# Minibinder substitutions against a Selenomonas helix-turn-helix domain protein

An aspartate projected from a helix near the end of the target chain, in a site that also took in a methionine, a lysine and two loops. The target was a helix-turn-helix domain protein from Selenomonas, and the binder was a 68-residue helical miniprotein. All structures and binding effects here were predicted by computation, not measured in experiments.

Target sequence: MPKKQEKDTDELLHELKREENVAHFIEMNEEHLQKMPLHDYLAQLLSQKNRTKSDVIRASGLEATYAYHIFSGDKNPSRAKILALALALGLDLKETSRLLHAAHLPQLYAKKSWDSVLIFALTHKKSVMETNLLLDKLGESPLLG

Starting binder sequence: SLEAIRAFRRKGEKKLAEGVEEIFELARETKDPKRKKRLLRWADEAAREGSHEFRIAVKRMKAEVEAQ

Predicted complex (target, then binder):
């Protein structure tokens, strides 16, 4: 059982709709609002997954210098680059959704064929290579060009 | 050839070897030079995950496919 239940979006929306003072809402719900920068969440994920930055960057297929700048917070990656990191880290859909939100990028949508391949790949812990092979065989554009 | 890559399935690099083997099969079959170049790049990228011996085997196979 989960130890502590975080307020979901619907609960926050219900509270906000009743609130007469948005500054009060923000103050009361500070711990529930999305405030972690992308690079901080990536660092947290490295720790949680017991992975080194260099190994994840290598597995992602990203250019090393650019990828180190993503981890330092100096660069804002595209959606495809975020998804490459998600696969390299072995993230599930929930973790990937949080990563995309932190990057201000669109969520994966199961009704789009390209996105459905990524959802399948994340769910089955496919590598970047395996995911690109799936995309190629299905006639979809590759993850990183 | 591909037998060198297949041997790594038994050396504890099974998923990596299977994926790279498939890449080289596709690269030999395709008539699209852009797709072939992309496939060979993916083999290189994947090889970085493997042992030194695996990387050598991949480089050798890549050169063989490029010569065809």
């Amino acid at each position: 059982m989960p130890k502590k239940q975080e307020k979901d979006t619907d609960e926050l929306l219900h509270e906000l709709k009743r609130e007469e003072n948005v500054a009060h809402f923000i103050e009361m719900n500070e711990e529930h609002l999305q405030k972690m920068p992308l690079h901080d969440y990536l660092a947290q994920l490295l720790s949680q997954k017991n992975r080194t930055k260099s190994d994840v960057i290598r597995a992602s297929g990203l250019e090393a210098t650019y990828a180190y700048h993503i981890f330092s917070g100096d660069k804002n990656p595209s959606r495809a680059k975020i998804l490459a990191l998600a696969l390299a880290l072995g993230l599930d859909l929930k973790e990937t959704s949080r990563l995309l939100h932190a990057a201000h990028l669109p969520q994966l949508y199961a009704k789009k064929s390209w996105d459905s391949v990524l959802i399948f790949a994340l769910t089955h812990k496919k590598s970047v290579m395996e995911t690109n092979l799936l995309l190629d065989k299905l006639g979809e554009s590759p993850l990183l060009g | 050839s591909l037998e060198a890559i297949r041997a790594f399935r038994r050396k504890g690099e099974k998923k990596l070897a299977e994926g790279v083997e498939e890449i080289f099969e596709l690269a030999r079959e395709t008539k699209d030079p852009k797709r072939k170049k992309r496939l060979l790049r993916w083999a290189d990228e994947a090889a970085r995950e493997g042992s030194h011996e695996f990387r050598i085997a991949v480089k050798r196979m890549k050169a063989e496919v490029e010569a065809q």

That aspartate, target D136, formed salt bridges with binder R35 and R38. The binder's third helix supplied most contacts, while its second lay against target M129, L133 and K137. Each candidate carried substitutions in the best binder so far, the incumbent, and was compared with it.

## L39→Q and E45→I

Binder L39 only grazed target D136, and E45 grazed target G61. With L39→Q and E45→I, predicted affinity decreased sharply. Q39 hydrogen-bonded to D136 and I45 packed against target G61 and M129, but binder R38 lost its salt bridge and R41 its hydrogen bond to the target G145 backbone. The new contacts may have come at the expense of better ones.

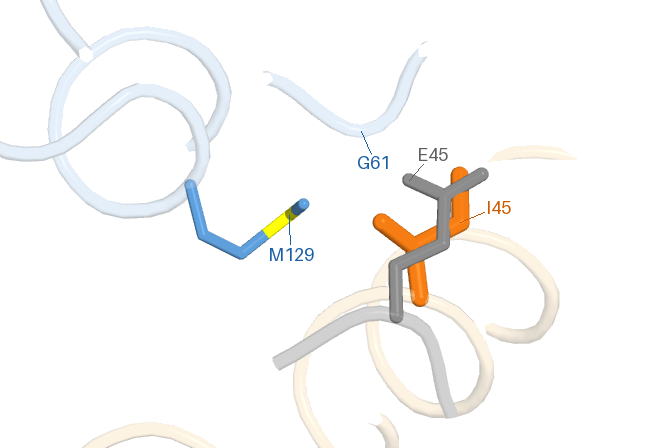
E45→I beside target G61 and M129, with the old side chain gray, the new one orange and target residues blue. In every panel, a dashed line is a polar contact in that particular model; the description keeps to bonds found in a majority of the models.

## G19→V, R35→N and R38→N

G19→V enlarged a residue that skimmed target M129 and L133. R35→N and R38→N removed the arginines paired with target D136, of which R38 also rested on target P142. Predicted affinity decreased steeply, and no reliable binding pose emerged. Short, neutral asparagine cannot form a salt bridge, a plausible cause, although crowding by valine could also have contributed.

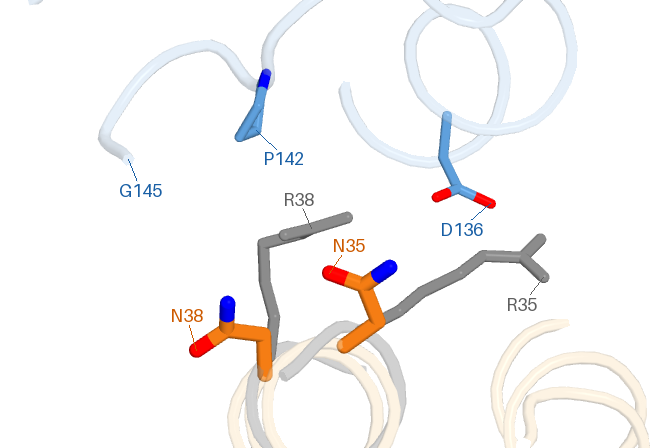
R35→N and R38→N near target D136, P142 and G145, with the candidate overlaid on the incumbent's pose.

## E49→R

E49→R reversed the charge of a residue that lay against target A59 and hydrogen-bonded to its backbone. Predicted affinity was essentially unchanged, and the starting design stayed. Arginine kept the packing without the hydrogen bond, suggesting that neither that bond nor the negative charge mattered much.

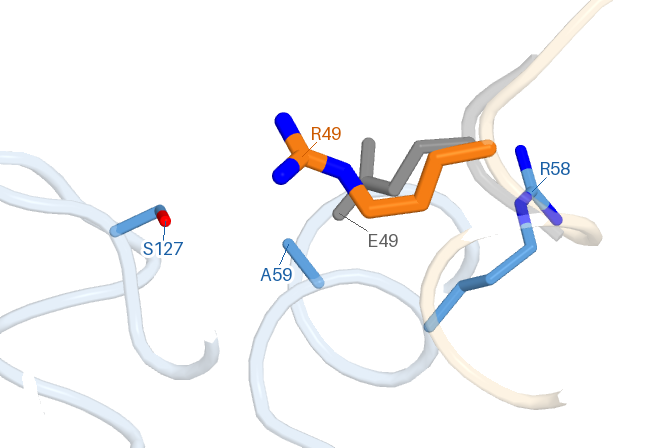
E49→R beside target R58, A59 and S127.

## R10→E and E45→Q

R10→E altered a first-helix residue with no lasting target contact, while E45→Q neutralized the glutamate at the edge of target G61. Predicted affinity increased, making this candidate the incumbent. E10 stayed clear of the target and Q45 still only brushed G61, so contacts did not explain the gain. An uncharged amide might sit more comfortably near backbone carbonyls, but neither substitution was tested alone.

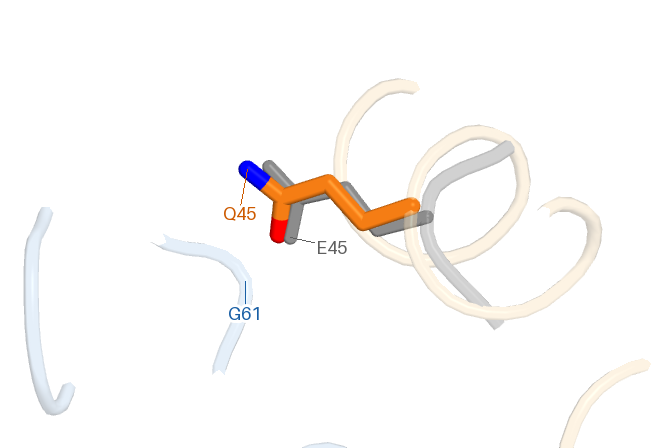
E45→Q beside target G61.

## R35→K and E49→V

Binder R35 was paired with target D136, and E49 rested on target A59. R35→K with E49→V left predicted affinity about level and was not kept. Lysine preserved the salt bridge, and valine packed against target R58 and A59. Either long, positive side chain appeared adequate at position 35.

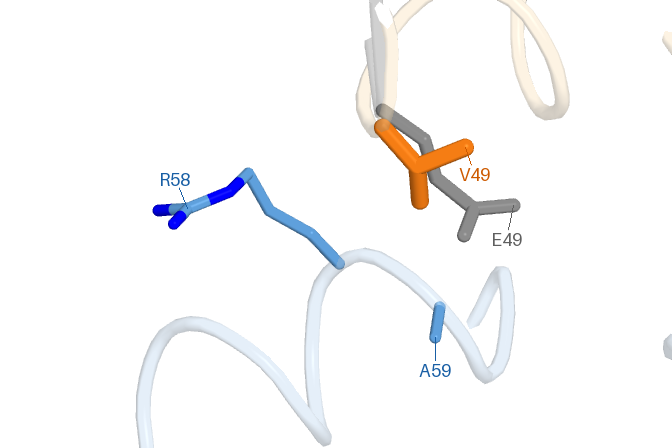
E49→V beside target R58 and A59.

## E25→R, R38→T and W42→L

Binder E25 had no steady target contact, R38 engaged target D136 and P142, and W42 covered target N132, D136 and P142. The combination of E25→R, R38→T and W42→L increased predicted affinity, and all three were carried forward.

R25 remained off the interface. T38 kept P142 but gave up the salt bridge, and L42 packed against N132, P142 and target L144. Binder L39, R41 and Q45 settled onto target D136, L144 and G61, respectively. Meanwhile, binder I23 left target M129, R48 left target R58, and R41 lost its backbone hydrogen bond. Smaller side chains may have let the third helix seat more closely, though no single substitution could be credited.

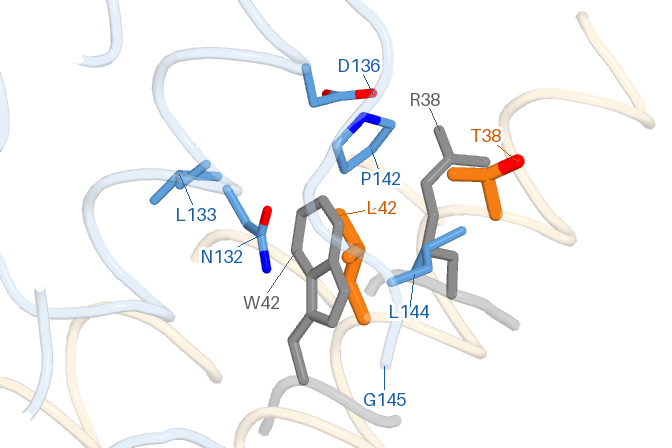
W42→L and R38→T among target N132, L133, D136, P142, L144 and G145.

## A46→E and R48→L

A46→E put a charge where alanine met target M129. R48→L replaced an arginine that now lay along target G61, L62 and E63, hydrogen-bonding to the G61 backbone. A large decrease in predicted affinity followed. E46 kept M129 and hydrogen-bonded to target N132, but L48 merely brushed target R58, and binder E49 moved from target A59 to R58. Losing the grip on the loop, or placing a carboxylate against methionine, could each have been costly.

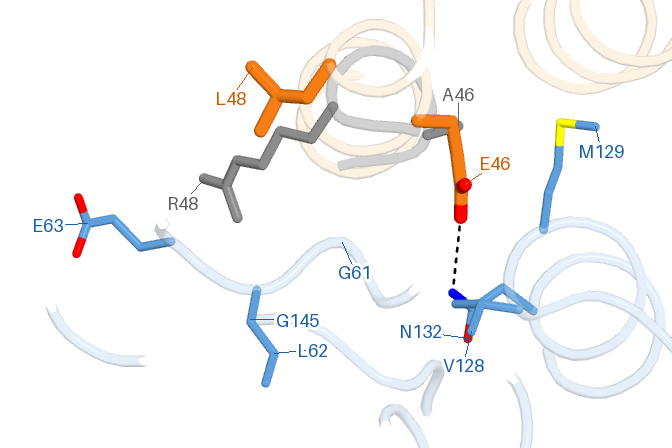
R48→L and A46→E near target G61, L62, E63, V128, M129, N132 and G145.

## E22→R and L39→I

Binder E22 packed against target L133 and K137 and formed a salt bridge with the lysine, while L39 rested on target D136. Under E22→R and L39→I, predicted affinity decreased greatly. R22 hardly reached L133, and I39 hardly reached D136. Arginine was probably repelled by K137, and isoleucine, which branches near the backbone, may have fitted less well than leucine.

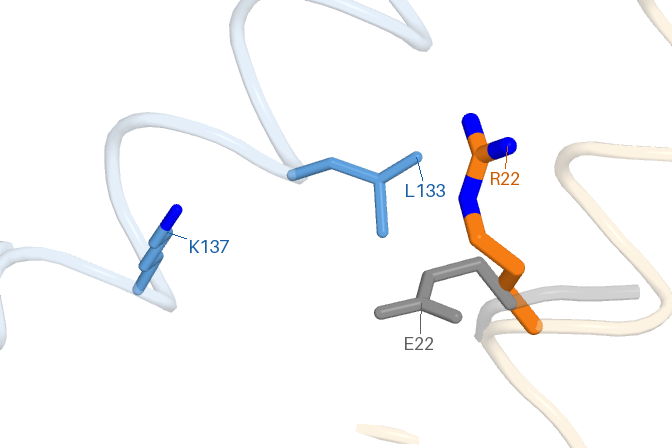
E22→R beside target L133 and K137.

## K14→P

K14→P changed a second-helix residue that made no consistent target contact. Predicted affinity held steady, and the incumbent remained. P14 was likewise away from the target. Proline usually disrupts helices, but was perhaps tolerated because it fell near the start of this one.

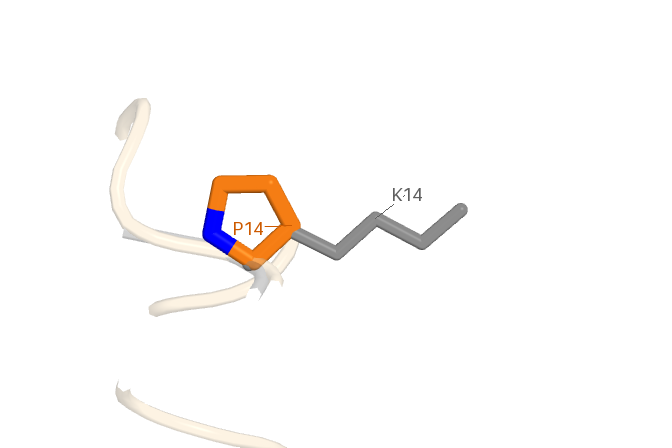
K14→P, with no target residue close enough to draw.

## L16→K, E22→R and L26→V

Along the second helix, binder L16 touched target M129, E22 engaged target L133 and K137, and L26 leaned on K137. L16→K, E22→R and L26→V together decreased predicted affinity by a wide margin.

K16 scarcely met M129, R22 kept only L133, and V26 just grazed target D136. Binder I23 regained M129 and R41 its hydrogen bond to target G145, but R41 and L42 left target L144, and Q45 lost a hydrogen bond to the target L143 backbone. Weaker hydrophobic packing and a positive charge facing K137 were both likely contributors.

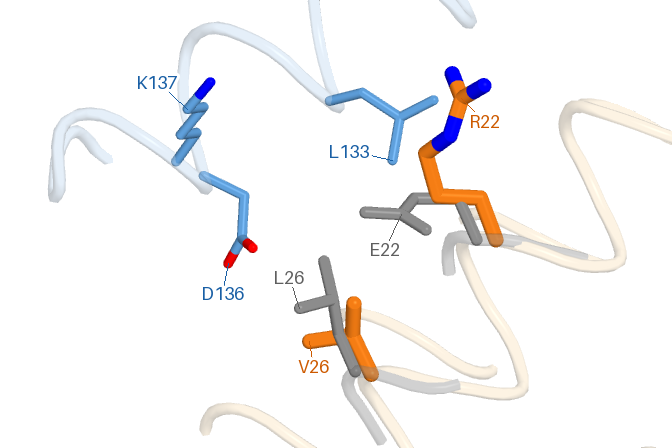
E22→R and L26→V near target L133, D136 and K137.

## E22→Q

E22→Q removed the charge from the partner of target K137 while preserving its shape. There was little change in predicted affinity, and glutamate was retained. Q22 still packed against target L133 but no longer met K137. The salt bridge thus seemed dispensable, so its loss alone was unlikely to explain the E22→R candidates.

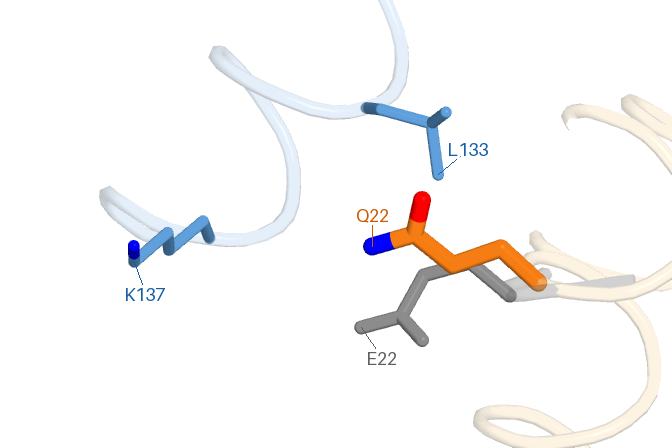
E22→Q beside target L133 and K137.

## R35→N and R41→Q

R35→N removed the remaining arginine paired with target D136, and R41→Q shortened a side chain resting on target L144. Predicted affinity decreased drastically, with no dependable pose. Both candidates carrying N35 had ended this way, whereas K35 was tolerated. That pointed to a need for positive charge here, although R35→N was never tested alone.

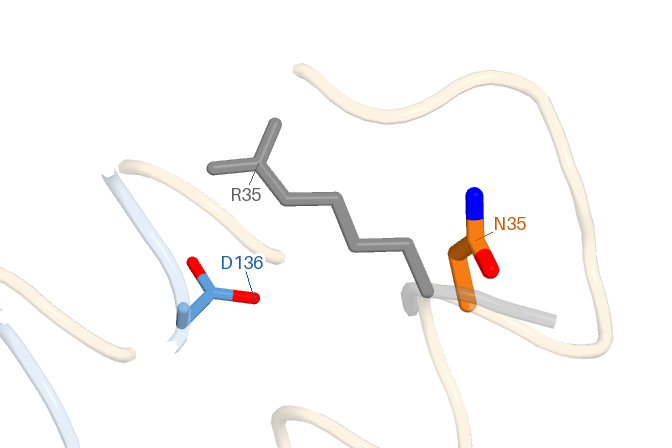
R35→N near target D136, with the candidate overlaid on the incumbent's pose.

## M61→Y

Binder M61, in the fourth helix, had no persistent contact with the target. M61→Y increased predicted affinity and gave a new incumbent. Tyrosine made no steady target contact either, leaving the gain unexplained by the interface. It may have improved packing within the binder.

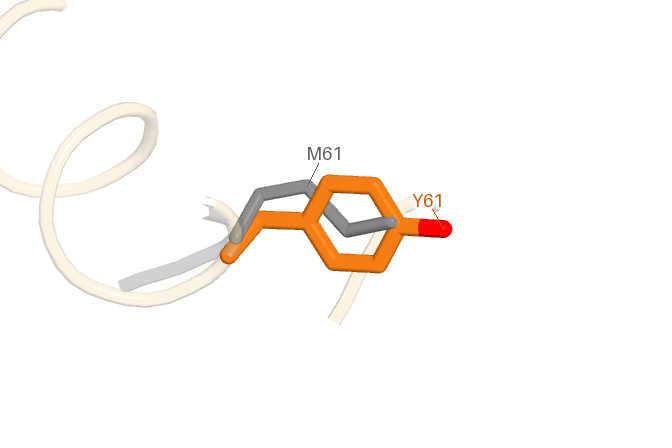
Binder M61→Y, with no target residue close enough to draw.

## T38→I, L39→I and E49→D

Binder T38 rested on target P142 and L39 on target D136. E49 now packed against target A59 and M129 and hydrogen-bonded to the M129 backbone. With T38→I, L39→I and E49→D, predicted affinity decreased. I38 only skimmed P142, I39 lost steady contact, and the shorter D49 lay on target R58 and A59. Binder E22 and L26 also parted from target K137, suggesting a general loosening along that target helix.

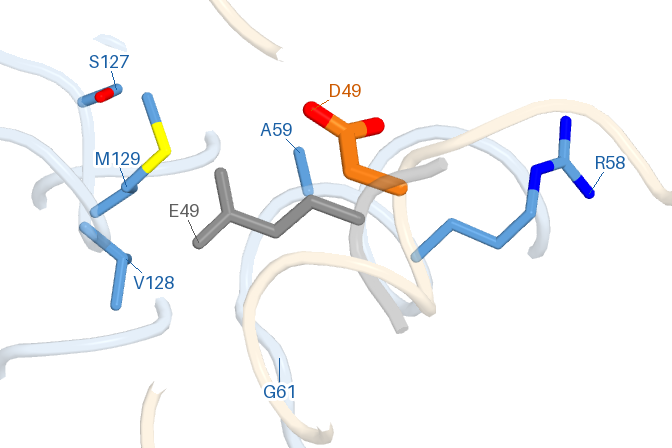
E49→D near target R58, A59, G61, S127, V128 and M129.

## I23→Q and E49→F

I23→Q made a residue lying on target L133 polar, and E49→F put an aromatic ring where glutamate spanned target A59 and M129. The decrease in predicted affinity was large. Q23 still met L133, and F49 packed against target R58, A59 and G61, but binder L26 left target K137, while R41 and L42 left target L144. Glutamine was probably a poor partner for leucine, and the ring may have nudged the third helix aside.

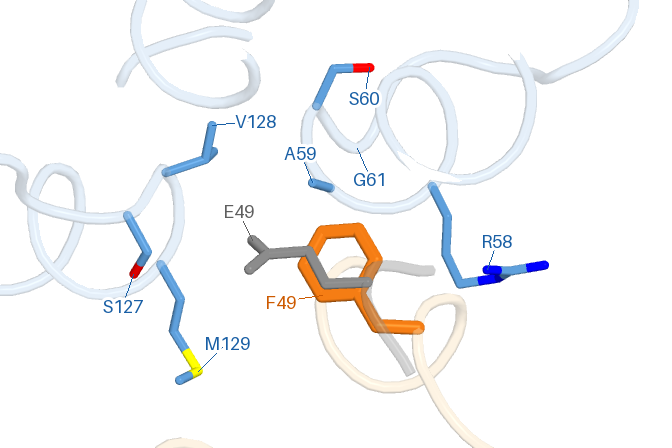
E49→F near target R58, A59, S60, G61, S127, V128 and M129.

## E22→A, L42→W and Q45→F

Binder E22 engaged target L133 and K137, and L42 covered target N132, P142 and L144. Q45 packed against target G61 and L144 and hydrogen-bonded to the backbone of target L143 and G145. After E22→A, L42→W and Q45→F, predicted affinity decreased markedly.

The pose shifted. A22 kept only L133 and F45 only G61, while W42 held N132 and P142 and hydrogen-bonded to the L144 backbone. Binder I23 regained target M129, but L16, L26 and T38 lost their packing. Phenylalanine cannot reproduce glutamine's hydrogen bonds, and neighboring bulky rings may have displaced the helix.

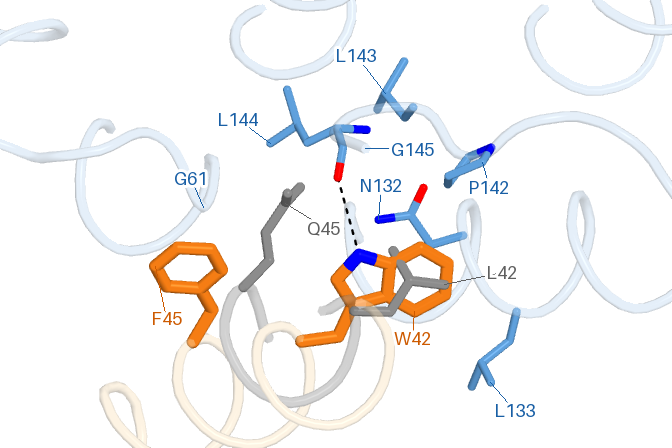
L42→W and Q45→F among target G61, N132, L133, P142, L143, L144 and G145.

## The final design and what the predictions favored

The M61→Y candidate was the best overall, carrying R10→E, E25→R, R38→T, W42→L, E45→Q and M61→Y. Its interface was modelled with confidence, and its predicted affinity was far above that of the starting design.

Final binder sequence: SLEAIRAFREKGEKKLAEGVEEIFRLARETKDPKRKKTLLRLADQAAREGSHEFRIAVKRYKAEVEAQ

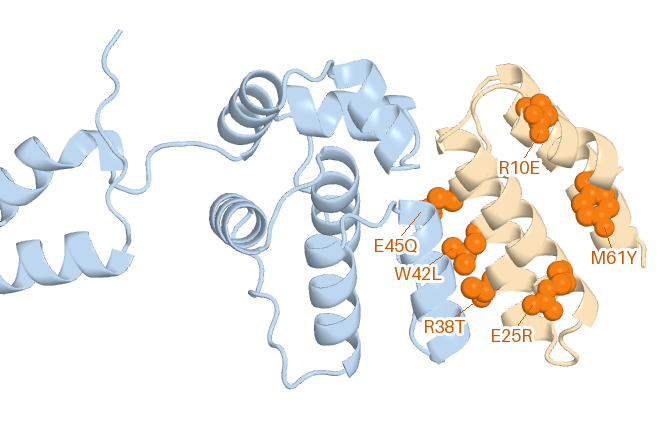
The final complex, with the target pale blue, the binder pale orange and side chains that differ from the start shown as orange spheres.

The predictions favored arginine or lysine at binder position 35 opposite target D136, with L39 alongside. Along the target's terminal loop, they favored compact T38 and L42 against P142, the long R41 against L144, and Q45 bonding to the backbone. Binder R48 held the target loop at G61. Hydrophobic binder L16 and small A46 covered target M129, I23 covered L133, and L26 lay on K137. Binder position 22 accepted glutamate or glutamine, and position 49 tolerated glutamate, arginine or valine.

The choices to avoid, all inferred from combined substitutions, were asparagine at binder position 35, arginine at 22, isoleucine or glutamine at 39, aromatic rings at 45 or 49, and polar or charged replacements at 16, 23 or 46. New contacts did not reliably increase predicted affinity when established ones were lost.